# Side-chain replacements in a minibinder against a YgjP-like metallopeptidase

The site on the YgjP-like metallopeptidase domain-containing protein from Methylophaga posed a mixed chemical problem. A partner had to cover aromatic and aliphatic side chains, satisfy the backbone hydrogen-bonding groups of an exposed strand, and accommodate the positive charge of nearby lysines and arginines.

Target sequence: MSIIHINDIALQVVRSARRKSIAIKIQDGKVSLHLPKLMPLWLAKQFVMRKQQWIADKLLHYQKRPPERQFVQGELQPFMGEYYPLDIVCETNRQRTHIKLEQKKLIMLAPMNVSSLQVRQTLTRWYKRQAESLLIARVKLLAEQTGLSPKQVKIKSYKARWGSCNLRGEIQLNWQLVQATQAINDYVIIHELCHLQQHNHSKAFWDLVERFDPNYREHRSWLKNHGHQLVI

Starting minibinder, 81 residues: SEKLKEFEKELQELQDQLFDDEEKAQEASGMNKGNPGEIDFNDPVAYAGYTRILKYLASWAIENGDPELLRKAIALYKQIQ

The predicted pose of the binder on its target:
């Protein structure tokens, strides 16, 4: 295991006898360079130099404290892997906020003096309603496809996880997942469904996950590297 | 050395071919095409280019009496098959 420096970028070099690629991976704000076992470093180094700006952009998005949303007019909000501008329409005599997704915008009808906190709370409630509708329906579909049926599915607020499965076969899903793509949502759902049969993270568990989500490694890596962007 | 500059030029031209302005146009259009952080040797362009470079490297290793470099070039060639 070695670390190299290319300009101001420290990269951990990882070599594998089975790899048929040169890959730059960014995980936990750290950059790694994955190479075939005997590839000379200078041969890979020019690729890293070509990708310096791409690496810098990814690092900026990954390990910033924090790129907090401000919940203001025009701000892009994620939903099912897409980004929608928030359109706040203030109305006289309106007492309560109301929000809908229409015409590729999140349209919020609000009182004239709406605060950013009220906007955040209204958007949060909207996400939770979408999660109740979309994630529960998706669990039913995936349970049928996998043959793994939970006793109950609940939508929860979690700070440190995306889902859980308890000893009674009850599955909980973090509502914040509804901001990510369906593929990411499916990964988390399949992961928790597989816990109905395999209670730990053994090889048998990951073999089961892979059977229903062949790309699970990519999805798990995405959540590790980008999941923080879903937190409100 | 002049030989090293030849290798670097070949690598630059290959990577220009793999990562031209198409990547920027895809991002602007919202379509995804490949992983910009990866060179996949199953891609025919990458395979042909890196195979050619490995053959040059092997020839250079023979010319300069460097059996360790030759062994590595051959092993790497076999790994990307």
């Amino acid at each position: 295991m070695s670390i190299i420096h290319i300009n101001d970028i420290a990269l951990q070099v990882v070599r594998s006898a089975r790899r048929k690629s040169i890959a730059i991976k960014i995980q936990d704000g750290k950059v790694s360079l994955h190479l075939p076992k005997l590839m000379p470093l200078w041969l890979a180094k020019q690729f890293v130099m070509r990708k310096q700006q791409w690496i810098a952009d990814k690092l900026l998005h990954y390990q910033k404290r924090p790129p907090e949303r401000q919940f203001v007019q025009g701000e892009l909000q994620p939903f099912m892997g897409e980004y929608y501008p928030l359109d706040i329409v203030c109305e006289t005599n309106r007492q309560r906020t109301h929000i809908k997704l229409e015409q590729k915008k999140l349209i919020m009808l609000a009182p004239m003096n709406v605060s950013s906190l009220q906007v955040r709370q209204t958007l949060t409630r909207w996400y939770k309603r979408q999660a109740e509708s979309l994630l529960i329906a998706r669990v039913k579909l995936l349970a049928e496809q996998t043959g793994l049926s939970p006793k109950q599915v609940k939508i929860k607020s979690y700070k440190a996880r995306w889902g859980s499965c308890n000893l009674r076969g009850e599955i909980q899903l973090n509502w914040q997942l509804v901001q990510a793509t369906q593929a990411i949502n499916d990964y988390v759902i399949i992961h928790e469904l597989c816990h109905l049969q395999q209670h730990n993270h053994s090889k048998a568990f990951w073999d089961l996950v892979e059977r229903f989500d062949p790309n699970y490694r990519e999805h798990r890596s995405w959540l590790k590297n980008h999941g923080h962007q879903l937190v409100i | 050395s002049e030989k090293l500059k030849e290798f670097e030029k070949e690598l630059q031209e290959l990577q220009d071919q793999l990562f031209d302005d198409e990547e920027k146009a895809q991002e602007a259009s919202g379509m995804n095409k490949g992983n910009p952080g990866e060179i996949d040797f199953n891609d025919p362009v990458a395979y042909a280019g890196y195979t050619r470079i490995l053959k040059y490297l092997a020839s250079w290793a023979i010319e300069n009496g460097d059996p360790e470099l030759l062994r590595k070039a051959i092993a790497l060639y076999k790994q990307i098959q």

All structures and outcomes were computed rather than measured, with each effect drawn from a comparison of predicted interfaces. Every mutant was made from, and compared with, the current lead, meaning the best design up to that point.

## Leu4 to Lys and Pro36 to Glu

Leu4, in the binder's first helix, rested against target Trp42. Pro36, in a binder loop, lay against target Trp54 and hydrogen-bonded through its backbone to target Lys51. On this prediction, Leu4 to Lys with Pro36 to Glu would make binding much weaker.

The mutant could not be placed reliably on the target, so its contacts were unknown. Both replacements put a charge where a nonpolar side chain had met a tryptophan, but this mutant could not separate their effects.

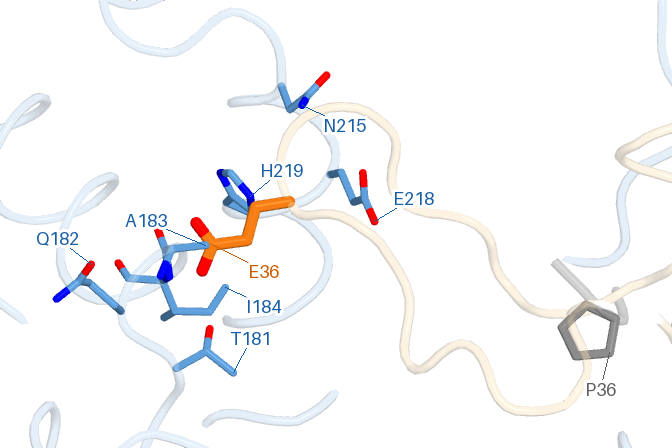
Pro36 to Glu laid onto the earlier pose, with the old side chain gray, the new one orange and target residues, including Thr181, Gln182, Glu218 and His219, blue. Throughout, dashed lines are the polar contacts of just the one model drawn; the text follows the consensus of the predictions, so the two can differ.

## Gly37 to Trp

Binder Gly37, in the same loop, shared a main-chain hydrogen bond with target Ile24. The Gly37 to Trp mutant was set against the current lead, and its predicted binding was found to be far inferior.

No dependable bound structure emerged. Glycine fits tight spaces and adopts backbone angles that other residues resist, and either property may have been needed here.

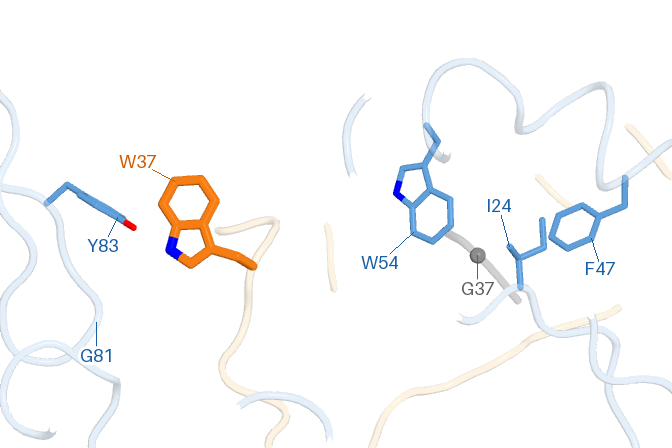
Gly37 to Trp laid onto the earlier pose, with target Ile24, Phe47, Trp54, Gly81 and Tyr83.

## Leu11 to Tyr and Phe19 to Met

Along the binder's first helix, Leu11 touched target Trp42, Leu43 and Gln46. Binder Phe19 met target Phe47, Arg50 and Lys51, and its backbone hydrogen-bonded to that arginine. Leu11 to Tyr with Phe19 to Met was predicted to leave the binder much less able to bind the target.

The mutant's position was uncertain. Tyrosine may have crowded one contact, or flexible methionine may have covered the other less well than an aromatic ring.

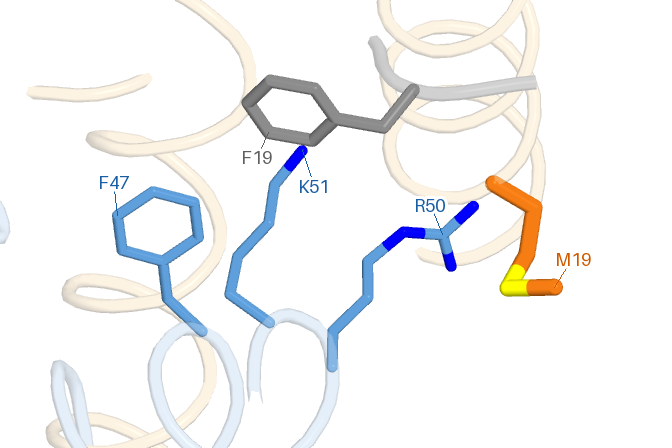
Phe19 to Met laid onto the earlier pose, with target Phe47, Arg50 and Lys51.

## Gln79 to Asn

Gln79, in the binder's third helix, hydrogen-bonded to the backbone of target Ser16, Ala17, Arg19 and Lys37, and lay against target Ala17 and Pro36. For the Gln79 to Asn mutant, the computed strength of binding shrank sharply.

No new contacts could be assigned. Asparagine keeps the amide but is one methylene shorter, which suggested that reach toward the target backbone mattered.

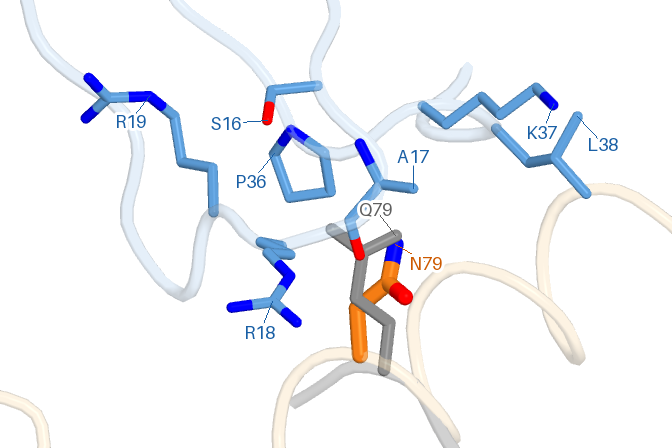
Gln79 to Asn laid onto the earlier pose, with target Ser16 through Arg19 and Pro36 through Leu38.

## Pro36 to Tyr

This replacement put an aromatic ring at binder Pro36, which had contacted target Trp54 and Lys51. The prediction for Pro36 to Tyr was severely impaired binding.

The complex was too uncertain to interpret. Tyrosine can stack against tryptophan, but it lacks the ring closure by which proline restrains the backbone, so the loop may have lost its shape.

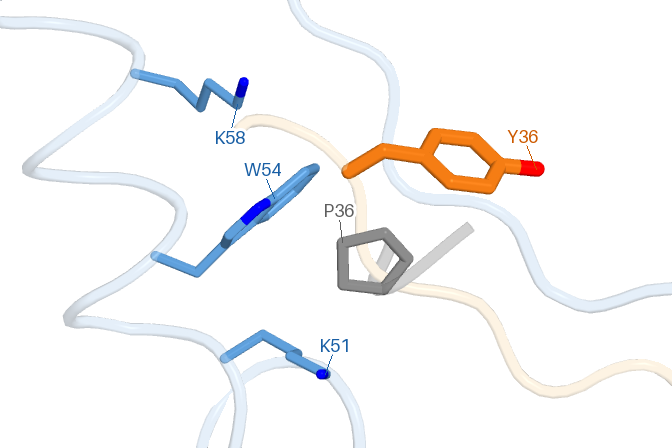
Pro36 to Tyr laid onto the earlier pose, with target Lys51, Trp54 and Lys58.

## Pro36 to Glu

Here binder Pro36, beside target Lys51 and Trp54, became acidic while binder Leu4 was retained. As modelled, Pro36 to Glu alone would make binding far weaker.

Again there was no trustworthy placement, despite the possibility of pairing with the lysine. This replacement was sufficient to produce a loss like that of the earlier double mutant, leaving the effect of Leu4 to Lys unknown.

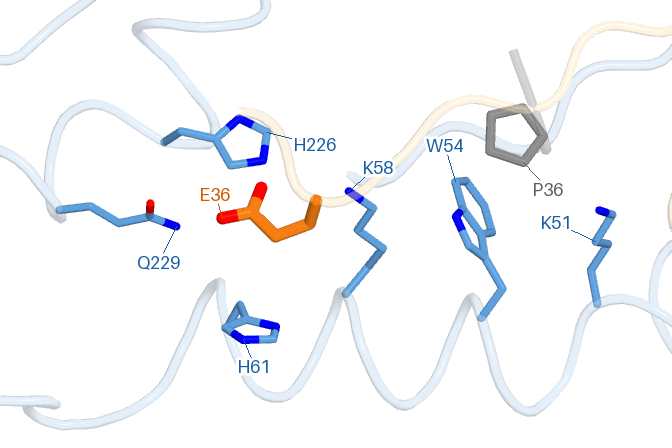
Pro36 to Glu laid onto the earlier pose, with target residues including Lys51, Trp54, Lys58 and His61.

## Pro36 to Ile

Isoleucine kept a nonpolar side chain where binder Pro36 had met target Trp54. Compared with the current lead, the Pro36 to Ile mutant was markedly inferior in predicted binding.

Its contacts remained undefined. Aromatic, acidic and aliphatic replacements had now fared alike, implying that proline's compact shape or backbone restraint mattered more than hydrophobicity alone.

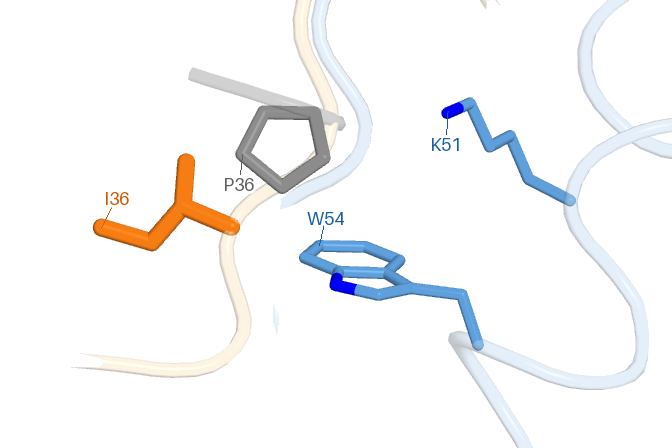
Pro36 to Ile laid onto the earlier pose, with target Lys51 and Trp54.

## Gln79 to Arg

Binder Gln79, which bridged the target loops carrying Ala17 and Lys37, was exchanged for a longer, charged hydrogen-bond donor. Gln79 to Arg was expected to leave the binder far less able to engage the target.

No reliable arrangement was obtained. Together with the asparagine result, this suggested a narrow tolerance for side-chain length, although repulsion from target Arg19 and Lys37 could also have contributed.

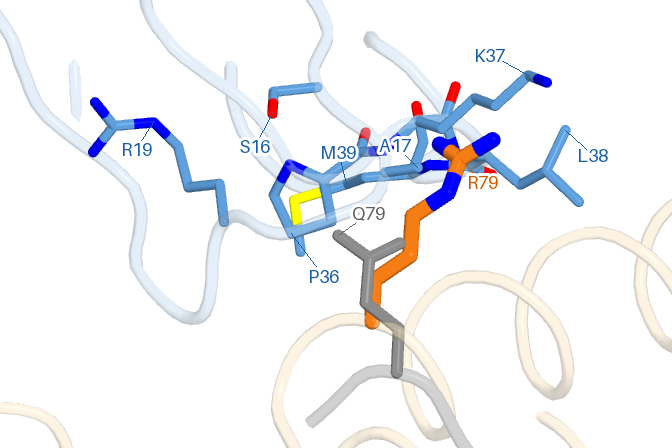
Gln79 to Arg laid onto the earlier pose, with target residues including Ser16, Ala17, Arg19, Pro36 and Lys37.

## Asp16 to Gln and Glu38 to Leu

Asp16, in the binder's first helix, formed a salt bridge with target Arg50. Glu38, in the binder's strand, hydrogen-bonded to target Ser21 and also touched target Ala23. With Asp16 to Gln and Glu38 to Leu, predicted binding strength fell steeply.

The bound geometry was unresolved. Removing two carboxylates plausibly reduced attraction to this basic site, but the loss could not be assigned to either replacement.

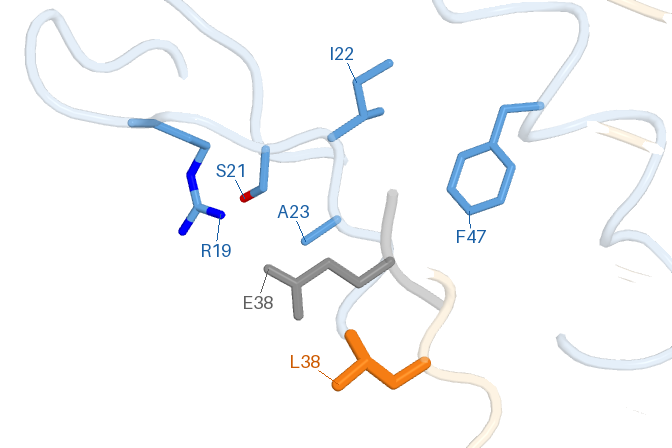
Glu38 to Leu laid onto the earlier pose, with target Arg19, Ser21, Ile22, Ala23 and Phe47.

## Asp16 to Trp

Binder Asp16, the salt-bridge partner of target Arg50, was next replaced on its own. Modelling of Asp16 to Trp indicated greatly impaired binding.

The mutant had no well-defined position on the target. An indole can stack on arginine but cannot balance its charge. Both replacements at this position removed the acid, making lost charge pairing a plausible common cause.

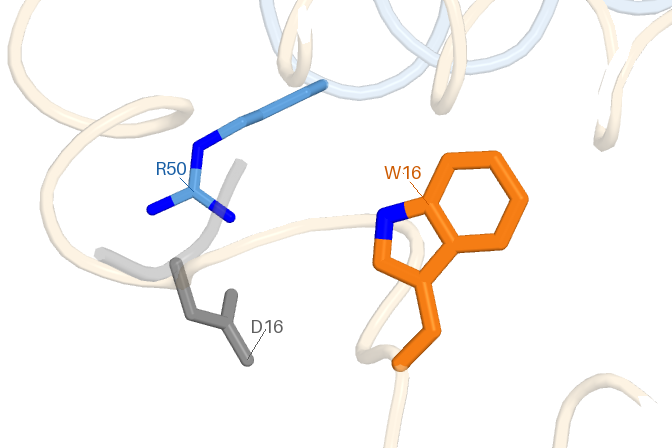
Asp16 to Trp laid onto the earlier pose, with target Arg50.

## Gln15 to Pro and Leu76 to Tyr

Gln15, in the binder's first helix, touched target Phe47, while Leu76, in its third, lay against target Pro36 and Met39. On this prediction, Gln15 to Pro with Leu76 to Tyr would weaken binding greatly.

No contacts could be read with confidence. Proline within a helix removes a backbone hydrogen bond and was therefore the likelier cause, though neither replacement was isolated. The starting design remained the current lead.

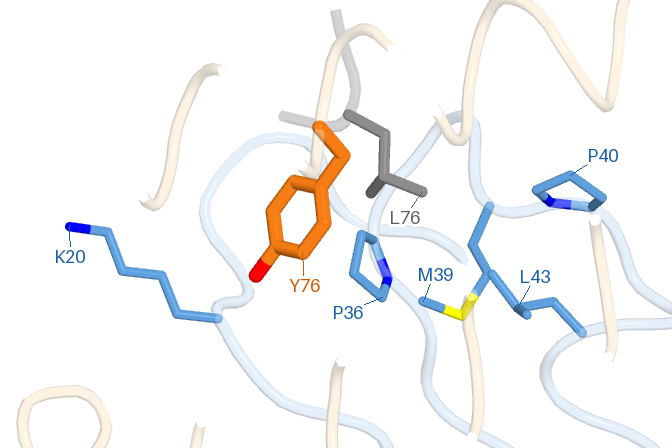
Leu76 to Tyr laid onto the earlier pose, with target Lys20, Pro36, Met39, Pro40 and Leu43.

## Gln79 to His

An imidazole replaced the amide of binder Gln79, which had bonded to the backbone of target Ser16, Ala17, Arg19 and Lys37. Set against the current lead, the Gln79 to His mutant was superior in predicted binding, and it was carried forward.

His79 hydrogen-bonded to the backbone of target Arg19 and lay against target Pro36, and the binder shifted. Its Gln15 and Phe19 gained contact with target Gln46, and its Glu23 formed a salt bridge with target Arg50. Binder Phe7, Leu11 and Gln15 lost contact with target Trp42, Leu43 and Phe47, respectively.

Histidine can place a donor at about glutamine's reach, which may explain why it suited a position where asparagine and arginine did not. The benefit could also have come through the wider rearrangement.

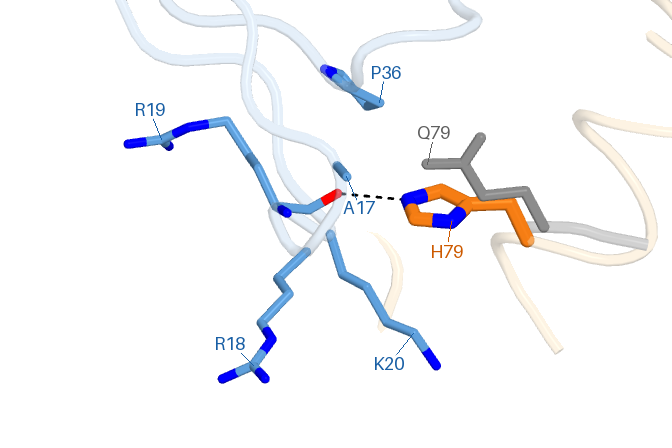
Gln79 to His, with the old binder laid onto the new pose beside target Ala17, Arg18, Arg19, Lys20 and Pro36.

## Gly37 to Phe

In the current lead, now carrying His79, binder Gly37 still paired with the backbone of target Ile24. Gly37 to Phe was predicted to leave the binder much less capable of binding.

As with tryptophan, no credible complex resulted. Either ring probably obstructed the approach of the two backbones or distorted the loop. Smaller side chains were not tested.

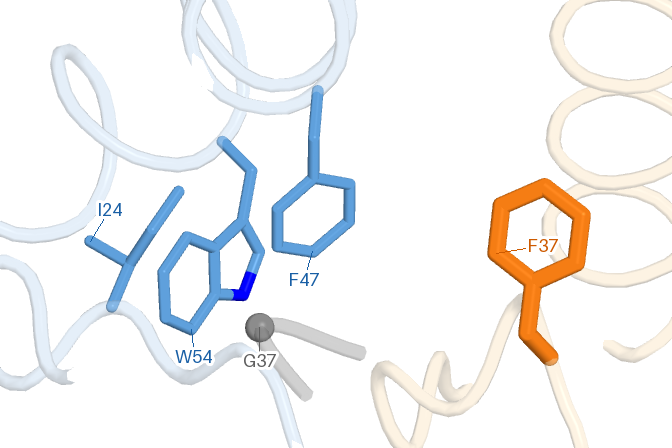
Gly37 to Phe laid onto the earlier pose, with target Ile24, Phe47 and Trp54.

## Glu13 to Lys

Glu13, in the binder's first helix, had no persistent contact with the target. For the Glu13 to Lys mutant, the computed strength of binding grew, and the replacement joined His79 in the current lead.

Lys13 made no lasting contact either, so the contacts did not explain the gain.

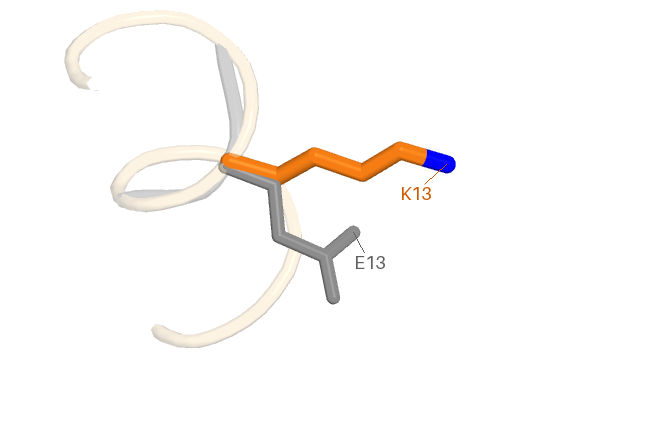
Glu13 to Lys, with the old binder laid onto the new pose and no target residue close enough to be drawn.

## Leu18 to Trp and Leu76 to Tyr

Leu18, in the binder's first helix, did not consistently reach the target, while binder Leu76 now touched target Met39. The prediction for Leu18 to Trp with Leu76 to Tyr was improved binding, and both replacements were kept.

Trp18 reached target Leu43, and Tyr76 spread across target Leu38, Met39 and Pro40. Binder Tyr50, Ile53 and His79 gained contact with target Met39, Leu43 and Ala17, respectively. Binder Glu38 lost a salt bridge with target Arg19, and His79 lost hydrogen bonds with target Arg19 and Lys20.

Broader nonpolar coverage apparently outweighed these polar losses, although neither ring could be credited alone. The tolerance of Tyr76 here, albeit in a different background, also pointed to proline as the liability in the earlier pairing.

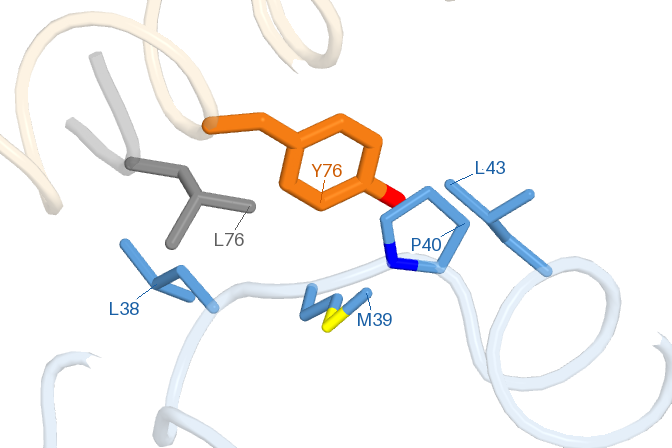
Leu76 to Tyr, with target Leu38, Met39, Pro40 and Leu43.

## Gln15 to Tyr and Asp40 to Asn

Binder Gln15 now lay against target Leu43 and Gln46, while Asp40, in the binder's strand, only grazed target Lys20 and Ser21. As modelled, Gln15 to Tyr with Asp40 to Asn would make binding weaker, and neither replacement was kept.

Tyr15 added target Trp42 to the existing contacts, and Asn40 settled against target Ser21. However, binder Ser29 lost its backbone hydrogen bond to target His201, and binder Phe41 lost contact with target Ile22. These losses, or the removal of an acid near a target lysine, may have outweighed the local gains.

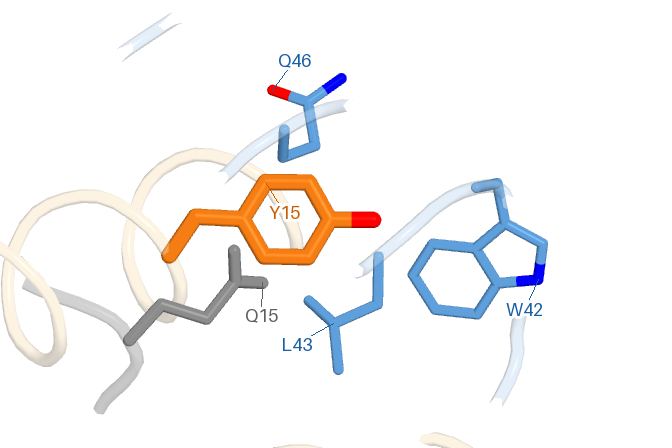
Gln15 to Tyr, with target Trp42, Leu43 and Gln46.

## The resulting design and the preferences of the site

The best design combined Glu13 to Lys, Leu18 to Trp, Leu76 to Tyr and Gln79 to His. It was predicted to bind far better than the start, and its interface was modelled with confidence.

Final sequence: SEKLKEFEKELQKLQDQWFDDEEKAQEASGMNKGNPGEIDFNDPVAYAGYTRILKYLASWAIENGDPELLRKAIAYYKHIQ

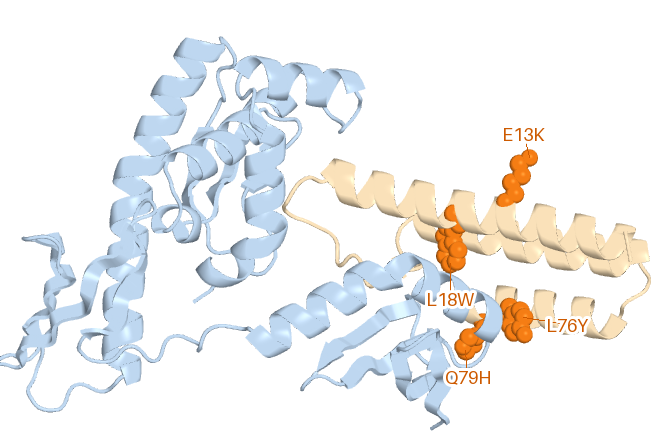
The whole final complex, with the target pale blue, the binder pale orange and side chains that differ from the start as orange spheres.

The predictions favored proline at binder position 36, against target Trp54, and glycine at 37. Binder Gly37, Ile39 and Phe41 paired with the backbone of target Ile24, Ile22 and Lys20. Binder position 79 was best served by a hydrogen-bonding side chain of intermediate reach, with histidine ahead of glutamine.

Over the target's nonpolar surface from Leu38 to Phe47, the predictions favored broad coverage by binder Leu11, Phe19, Phe41, Tyr50, Ile53 and Leu57, extended jointly by Trp18 and Tyr76. They also favored acids on the first helix near target Arg50 and Lys51. Binder Asp16 was best retained, although Asp20 and Glu23 formed the salt bridges in the final complex. Binder Lys13 was preferred without an evident structural reason.

The predictions argued against replacing binder Pro36, placing an aromatic ring at 37 or tryptophan at 16, and using asparagine or arginine at 79. Proline within the first helix was probably also unfavorable, though that inference rested on a double mutant.